Swaps in a minibinder against an adhesin from Pseudomonas sp. H3(2019)

Target adhesin sequence (possibly a single domain): MIKFAGILPLFISLASGAAQQVYNNHVYVENRCDQPLEMKISNSSNLHSLELNVKAKAGSRSLVASFASYGEDVIEQIPGNYSLTITDAVGTKVVDGAQLRQRLSGVKKINDGTQREWTINDASICP

Starting minibinder sequence: GDISKSDLQFIFFRIGDKNTFYYKRKDKDKWKEIEADDDIDPEDPNVFEEYFEKNKDKIEAQQ

The two are predicted to dock like this:
Amino acid sequence: MIKFAGILPLFISLASGAAQQVYNNHVYVENRCDQPLEMKISNSSNLHSLELNVKAKAGSRSLVASFASYGEDVIEQIPGNYSLTITDAVGTKVVDGAQLRQRLSGVKKINDGTQREWTINDASICP
Amino acid sequence: GDISKSDLQFIFFRIGDKNTFYYKRKDKDKWKEIEADDDIDPEDPNVFEEYFEKNKDKIEAQQ
Repeated sequence: MIKFAGILPLFISLASGAAQQVYNNHVYVENRCDQPLEMKISNSSNLHSLELNVKAKAGSRSLVASFASYGEDVIEQIPGNYSLTITDAVGTKVVDGAQLRQRLSGVKKINDGTQREWTINDASICP
Repeated sequence: GDISKSDLQFIFFRIGDKNTFYYKRKDKDKWKEIEADDDIDPEDPNVFEEYFEKNKDKIEAQQ
């Protein structure tokens, strides 16, 4: 019976709690600002500062955070030291780690196996 | 003291081609970090176990 086959995979997944599953999480911003954006992505630490600059054409989708973790829902794992600075021809807006996490809590996650995506496409991030 | 992998949570956080290894004790709120090697494959199902064992001395020194 097909119903029993569907139940068996879920049962096996639940029974597999001893093996930890690595998930790869990708956070994107879609540029809906009708202008090119320059995005500075940074994560400062006590040891090092990491920084990446990304140019995003209008309508394009850019990766702004990527992380691997154990467990299913780990938006809370975006570091507090994370910063996204979005600049257009007129101004600048800064989204820190806490603000990014809050924006993502309202975004529907897309799952593909152990791959996960969130896309922020709200024009409120425009400078 | 002694740090068991089962007492920890892990994240590899990536910006561009650079990774930062984060770990936290499950019973605490503070994340700590070690600079990760750039050639780590975060899609390797054993990545956190391998990285924990490679960096165990650094993790214990940060306690």

The structures and binding outcomes described here were all predicted, with no measured affinities behind them.

1. The swap E33Q left the design about as likely to bind as the start, by the model, and was not kept. Binder loop residue Glu33 had hydrogen-bonded to and rested against target Ser45, whereas Gln33 only grazed Ser45 and Asn81. Binder Glu43 also lost its hydrogen bond to target Gln115. A new one from binder Tyr22 to target Asn81 may have offset these losses.

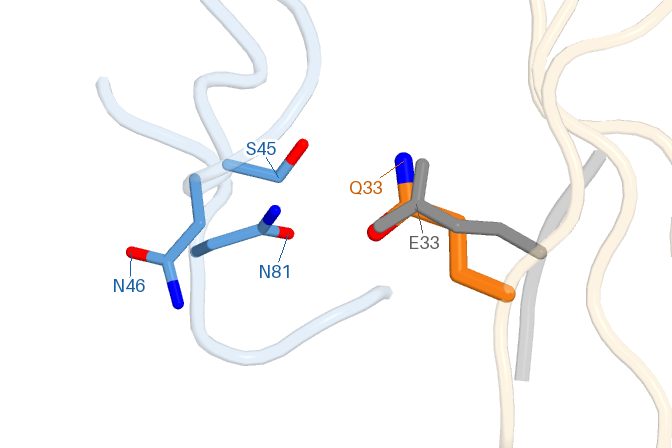
E33Q near target Ser45, Asn46 and Asn81, with the old side chain in gray, the new one in orange and target residues in blue. Dashes in these pictures mark polar contacts in a single prediction; a bond that most other predictions lack is treated as absent in the text.

2. K18D was strongly disfavored by the calculation. Lys18, on the binder's second strand, had lain against target Leu50, and the aspartate candidate could not be placed reliably. The swap shortened the side chain and reversed its charge near target Glu51, so repulsion between the acids is a plausible cause.

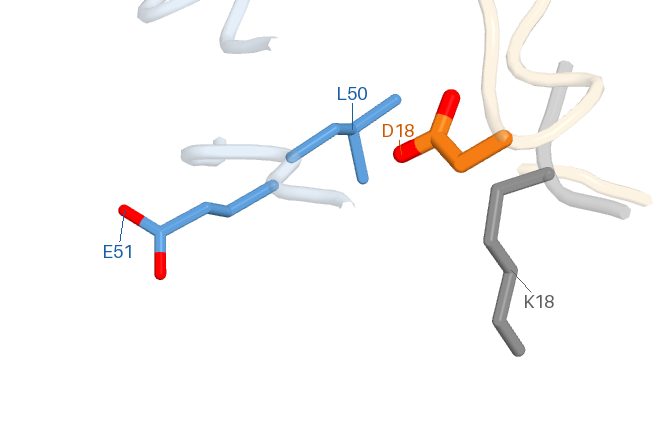
K18D laid onto the earlier design's pose, with target Leu50 and Glu51.

3. With I15F, the model judged the design less likely to bind. Ile15, on the binder's first strand, had nestled among target Ile41, Ser42, Asn43, Leu50 and Leu52. No dependable complex emerged with phenylalanine. Since the ring is also hydrophobic, its greater size and flat shape probably suited this patch less well than a branched aliphatic chain.

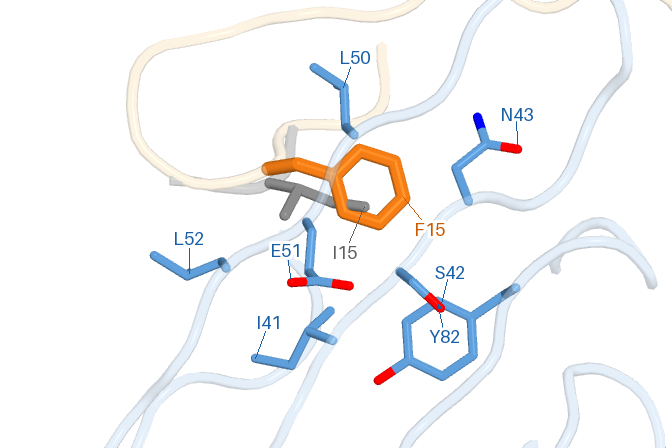
I15F among target Ile41, Ser42, Asn43, Leu50 and Leu52.

4. The pair R14M and I15T made binding far less likely, by the model. Binder Arg14 had lain against target Ser66 and shared a backbone hydrogen bond with it, while Ile15 occupied the patch around target Ile41, Leu50 and Leu52. The candidate's placement was uncertain. A smaller, polar threonine may have served that patch poorly, but its effect could not be separated from the loss of arginine.

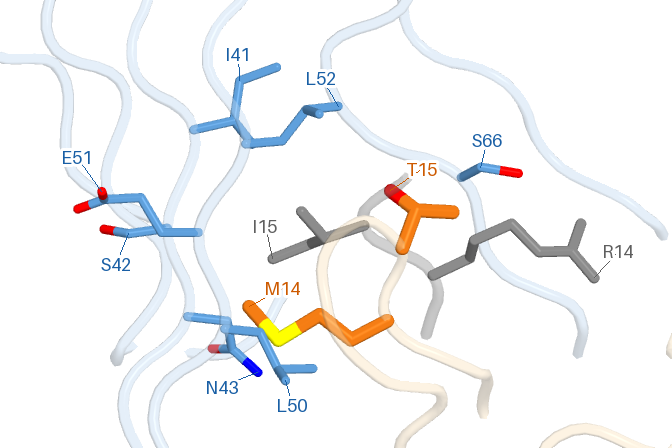
R14M and I15T laid onto the earlier design's pose, with target Ile41, Leu50, Leu52 and Ser66.

5. F10L with I11V was neither favored nor disfavored by the calculation, and the start remained the best design so far. On the binder's first strand, Phe10 had leaned on target Tyr70, whereas Leu10 made a backbone hydrogen bond with it. Val11 retained the contacts of Ile11 with target Phe67 and Gln77, although the bond from binder Glu43 to target Gln115 disappeared. Somewhat smaller hydrophobic side chains appeared acceptable here.

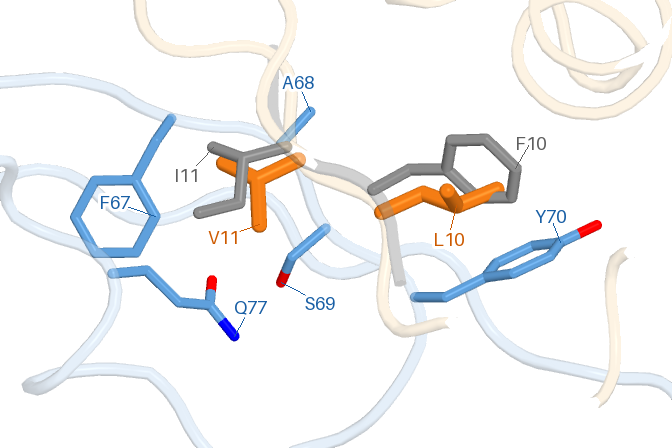
F10L and I11V beside target Phe67, Tyr70 and Gln77.

6. The candidate carrying F13V and E43D was favored by the calculation and became the best design so far. Binder Phe13, on the first strand, had contacted target Asn43, Ala65, Phe67, Pro79 and Tyr82, while Val13 kept only Phe67 and Tyr82. Binder Ile15 and Tyr22 now reached target Tyr82, with Tyr22 also hydrogen-bonding to it. In a binder loop, Asp43 bonded to target Asn24, where Glu43 had bonded to Gln115. The smaller valine may have made room for its neighbors, but neither swap was tested alone.

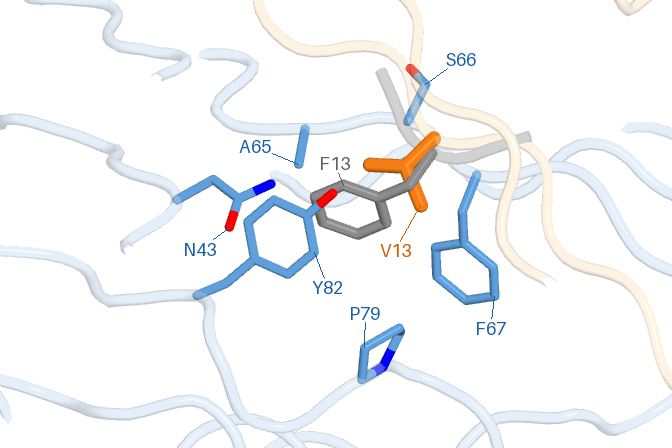
F13V with target Asn43, Ala65, Phe67, Pro79 and Tyr82.

7. Q9N lowered the modelled likelihood of binding. Gln9, on the binder's first strand, had only brushed target Gln77, and the shorter Asn9 made no lasting contact. Binder Val47 also came away from target Val22. The swap may have shifted how the binder sat, since the faint original contact explained little.

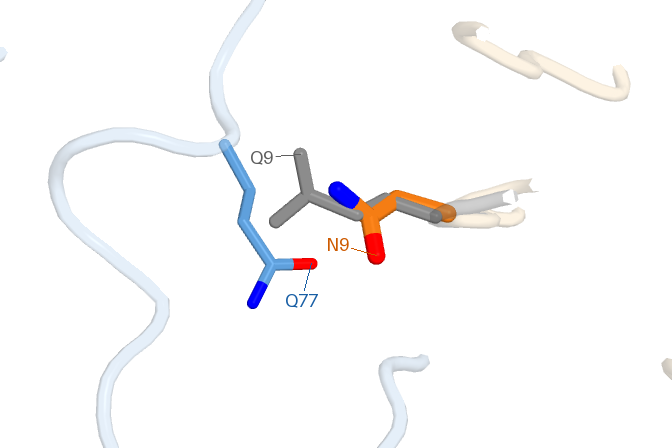
Q9N near target Gln77.

8. Together, F10W and E33M were heavily disfavored by the calculation. Binder Glu33 had hydrogen-bonded to target Ser45 and rested on Leu47, and binder Phe10 had lain against target Tyr70 in the starting design. The model found no trustworthy arrangement for this candidate. Tryptophan may have been too bulky, or methionine a poor substitute for a polar group, and the two effects could not be distinguished.

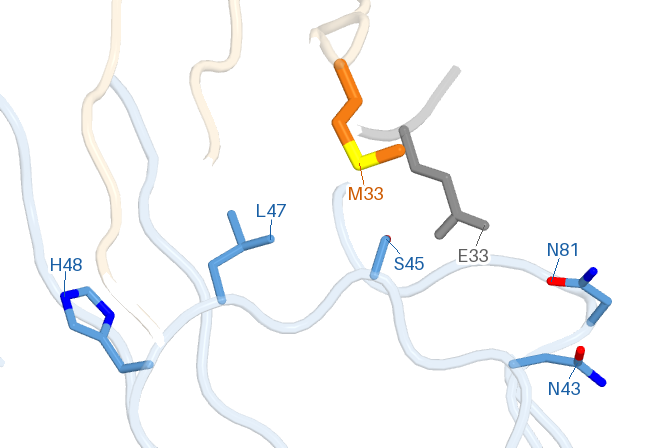
E33M near target Ser45, Leu47 and His48.

9. By the model, D44W was less likely to bind than the best design so far. Binder loop residue Asp44 had made only glancing contact with target Val22, and the position of the tryptophan candidate was uncertain. The contacts did not explain the result, although a large aromatic group in place of a small polar one could have disturbed the loop.

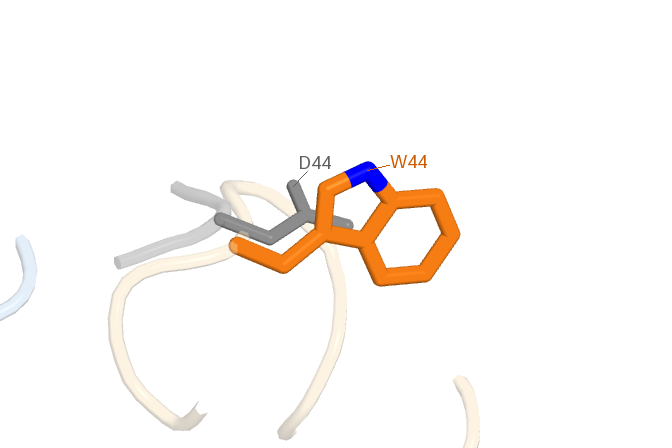
D44W, with no target residue close enough to be drawn.

10. Combining E35W and F48Y made the design much less likely to bind in the model, which gave no reliable complex. Binder loop residue Glu35 had scarcely reached target His48, whereas Phe48, on the binder's helix, had sat against target Val22, Ala68, Ser69 and Tyr70. An added hydroxyl may have been hard to accommodate at that site, but the tryptophan could also have been responsible.

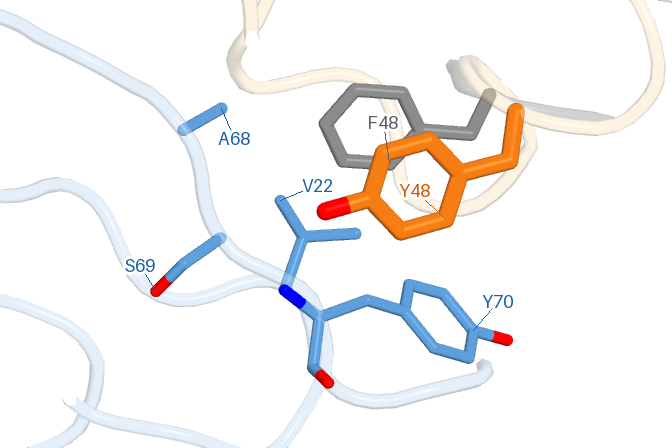
F48Y with target Val22, Ala68, Ser69 and Tyr70.

11. V13F with E49D was disfavored by the calculation. The restored binder Phe13 regained target Asn43, Ala65 and Pro79, and Asp49 on the helix hydrogen-bonded to target Tyr70, which Glu49 had only skimmed. Binder Ile15 picked up target Ser42 and Asn43, but both it and binder Tyr22 lost target Tyr82. This mirrored candidate 6 and suggested that a large residue at position 13 hindered its neighbors, although a second swap again prevented a firm assignment.

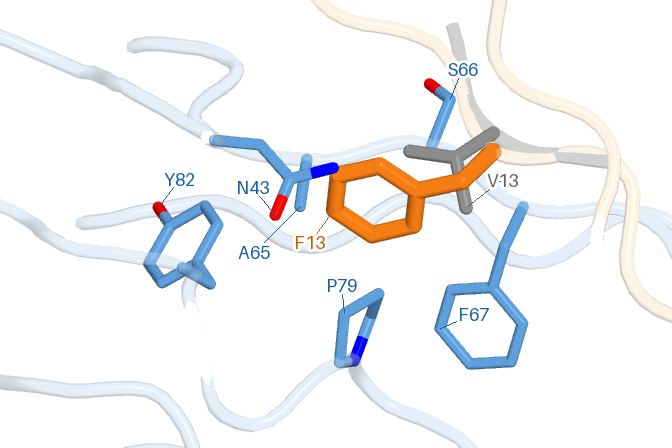
V13F with target Asn43, Ala65, Phe67, Pro79 and Tyr82.

12. T20N made binding more likely, by the model, and was carried forward. On the binder's second strand, Thr20 had hydrogen-bonded to target His48. Asn20 kept that bond, added others to target Asn43 and the His48 backbone, and lay against Leu50. Its longer amide side chain, both a donor and an acceptor, probably bridged these polar groups better. Binder Phe12 gained contact with target Ala68, while binder Val13 and Tyr22 let go of target Tyr82, so those Tyr82 contacts seemed dispensable.

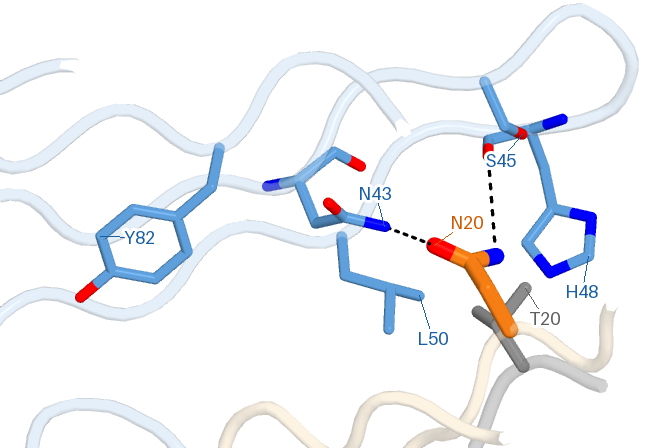
T20N beside target Asn43, His48 and Leu50.

13. E33D made little difference to the modelled likelihood of binding, and the best design so far was unchanged. Like Glu33, binder Asp33 hydrogen-bonded to target Ser45 and touched Leu47. It also pressed against Ser45 and bonded to the Asn46 backbone. Elsewhere, binder Ile15, Asn20 and Tyr22 gained contacts with target Glu51, the Asn43 backbone and Ser45, respectively. These additions brought no evident advantage.

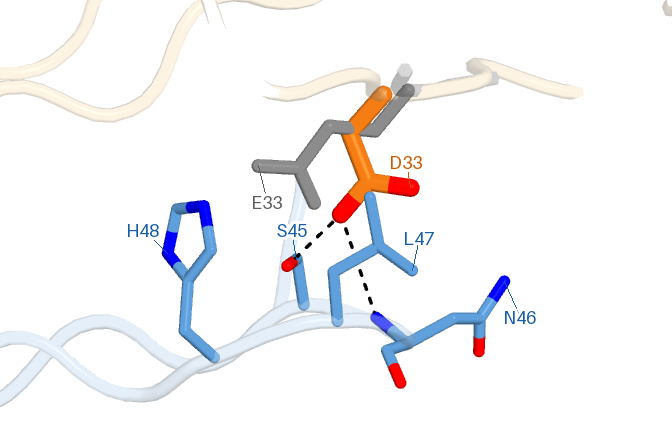
E33D near target Ser45, Asn46, Leu47 and His48.

14. The swap I11K left the design far less likely to bind, by the model. Ile11, on the binder's first strand, had rested against target Gln77 and Pro79, and the lysine candidate had no well-defined placement. Because valine had been tolerated in candidate 5, the likely difficulty was a long, charged side chain at a site suited to a compact nonpolar one.

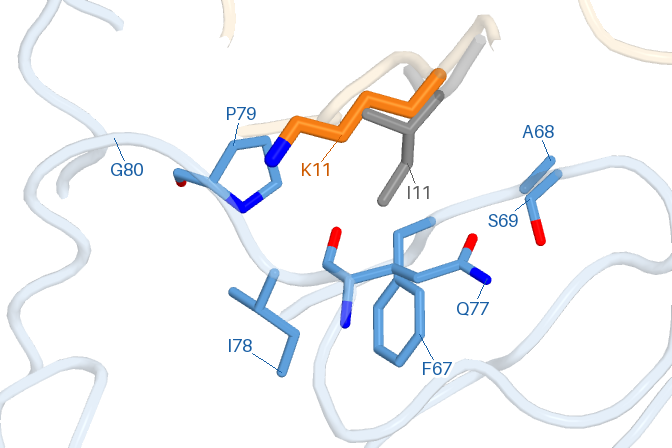
I11K laid onto the earlier design's pose, with target Phe67, Gln77 and Pro79.

15. Pairing E33D with I34A gave a candidate that the calculation disfavored. Binder Asp33 gave up the hydrogen bond to target Ser45 and the contact with Leu47, instead lying against Ser45 and Asn46 and bonding to the Asn46 backbone. In the same loop, Ala34 lost the faint contact of Ile34 with target Leu47. Among other shifts, binder Gln9 bonded to target Glu72, but binder Phe12 left target Ala68, and binder Val47 and Phe48 left target Val22. Since E33D alone had been neutral, I34A was implicated, perhaps because isoleucine supported the binder's own fold.

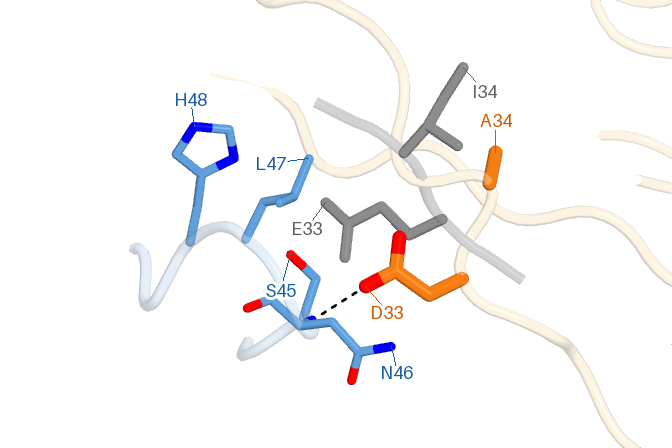
E33D and I34A near target Ser45, Asn46, Leu47 and His48.

16. Q9L with E33D was strongly disfavored by the calculation. Neither Gln9 nor Leu9 of the binder engaged the target consistently. Binder Asp33 kept the bond to target Ser45 and added one to the Asn46 backbone, but lost Leu47. Binder Asn20 and Tyr22 settled against target Asn43, while binder Ile11 lost target Gln77. Comparison with candidate 13 pointed to Q9L, possibly through an effect on the first strand, though the contacts did not account for so large a drop.

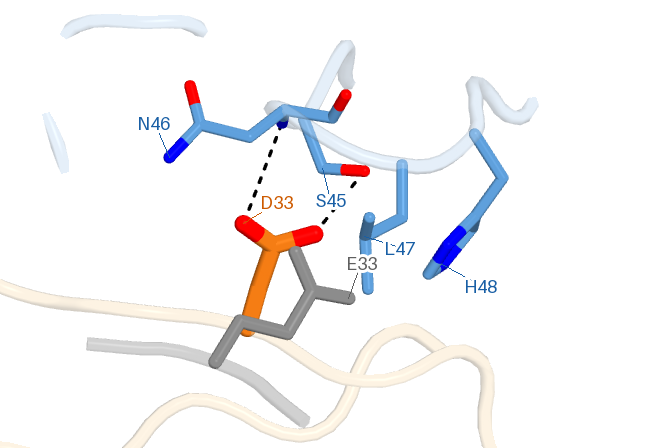
E33D with target Ser45, Asn46, Leu47 and His48.

17. With E33D and D44S, the design was more likely to bind, by the model, and both swaps were kept. Binder Asp33 retained the contacts with target Ser45 and Leu47 and added a hydrogen bond to His48. Binder Val13 and Asn20 gained packing against target Leu50 and His48, respectively, while binder Phe12, Lys18 and Tyr22 lost theirs against target Ala68, Leu50 and Pro79. Neither Asp44 nor Ser44 held a steady contact with the target. Yet D44S was all that separated this candidate from candidate 13, so it probably acted indirectly, through loop shape or charge, and perhaps only alongside Asp33.

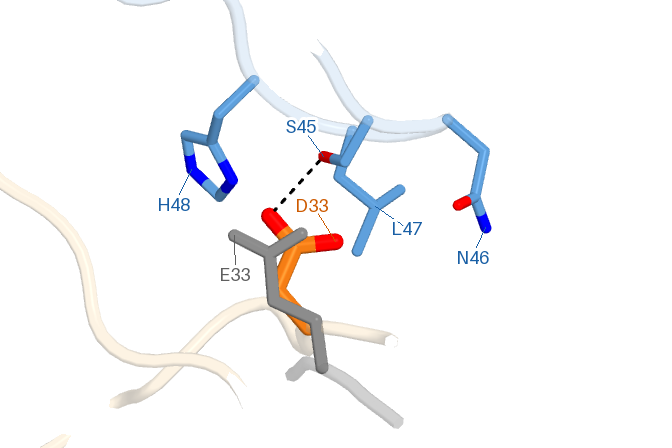
E33D beside target Ser45, Asn46, Leu47 and His48.

18. S6D and F10Q together sharply reduced the modelled likelihood of binding. Binder loop residue Ser6 had made no persistent target contact, and binder Phe10 had only lightly touched target Ala68, Ser69, Tyr70 and Gln77. The candidate could not be positioned with confidence. The earlier tolerance of leucine suggested that position 10 might need a hydrophobic side chain, but an effect of the new charge at position 6 could not be excluded.

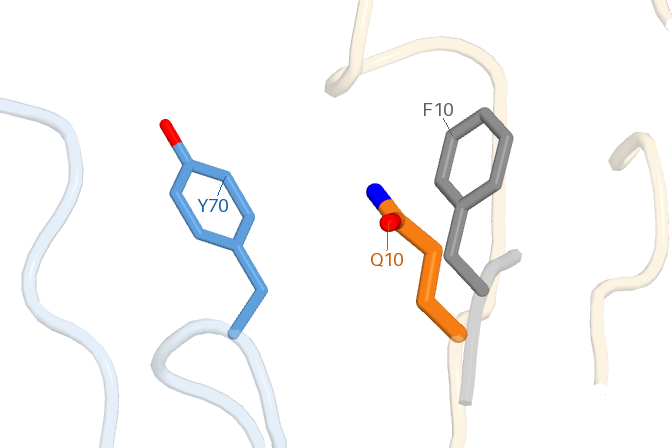
F10Q near target Tyr70.

The best design overall was candidate 17, which carried F13V, T20N, E33D, E43D and D44S. By the model, it was far more likely to bind than the start, and its interface was predicted with confidence.

Final minibinder sequence: GDISKSDLQFIFVRIGDKNNFYYKRKDKDKWKDIEADDDIDPDSPNVFEEYFEKNKDKIEAQQ

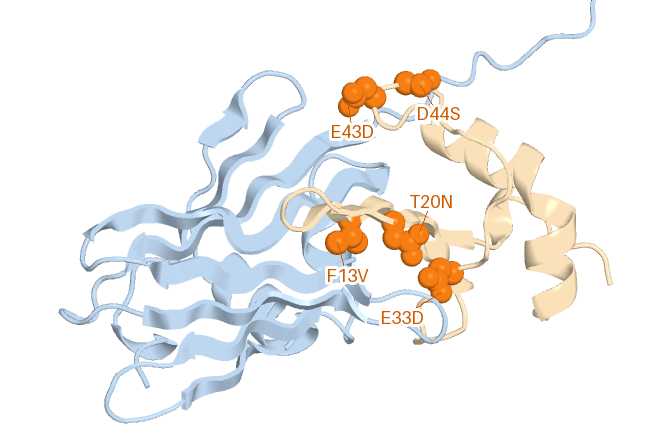
The whole final complex, with the target in pale blue, the binder in pale orange and the side chains that differ from the start as orange spheres.

The predictions favored a binder whose first strand paired with a target strand, through backbone hydrogen bonds from binder Phe12 and Arg14 to target Ala68 and Ser66. Arg14 also bonded to target Asn24. Compact, branched hydrophobic side chains suited the alternating binder positions: Ile11 against target Phe67, Gln77 and Pro79, Val13 against target Asn43, Leu50 and Phe67, and Ile15 in the patch around target Ile41, Leu50, Leu52 and Tyr82. Aromatic residues extended this surface, with binder Trp31 on target Gln77 and Pro79, and binder Phe48 on target Val22 and Ala68 through Tyr70.

Around target Asn43, Ser45 and His48, the calculation favored hydrogen-bonding side chains, supplied by binder Asn20, Tyr22 and Asp33. Asn20 was the only one shown to help as a single swap, and position 33 accepted glutamate, glutamine or aspartate. Binder residues with little target contact also mattered, with glutamine preferred at position 9 and, alongside Asp33, isoleucine at 34 and serine at 44.

The predictions argued against lysine at binder position 11, phenylalanine at 15, aspartate at 18 and tryptophan at 44. Tryptophan or glutamine at 10, phenylalanine at 13, threonine at 15 and tyrosine at 48 were also suspect, although each was disfavored only in combination with another swap.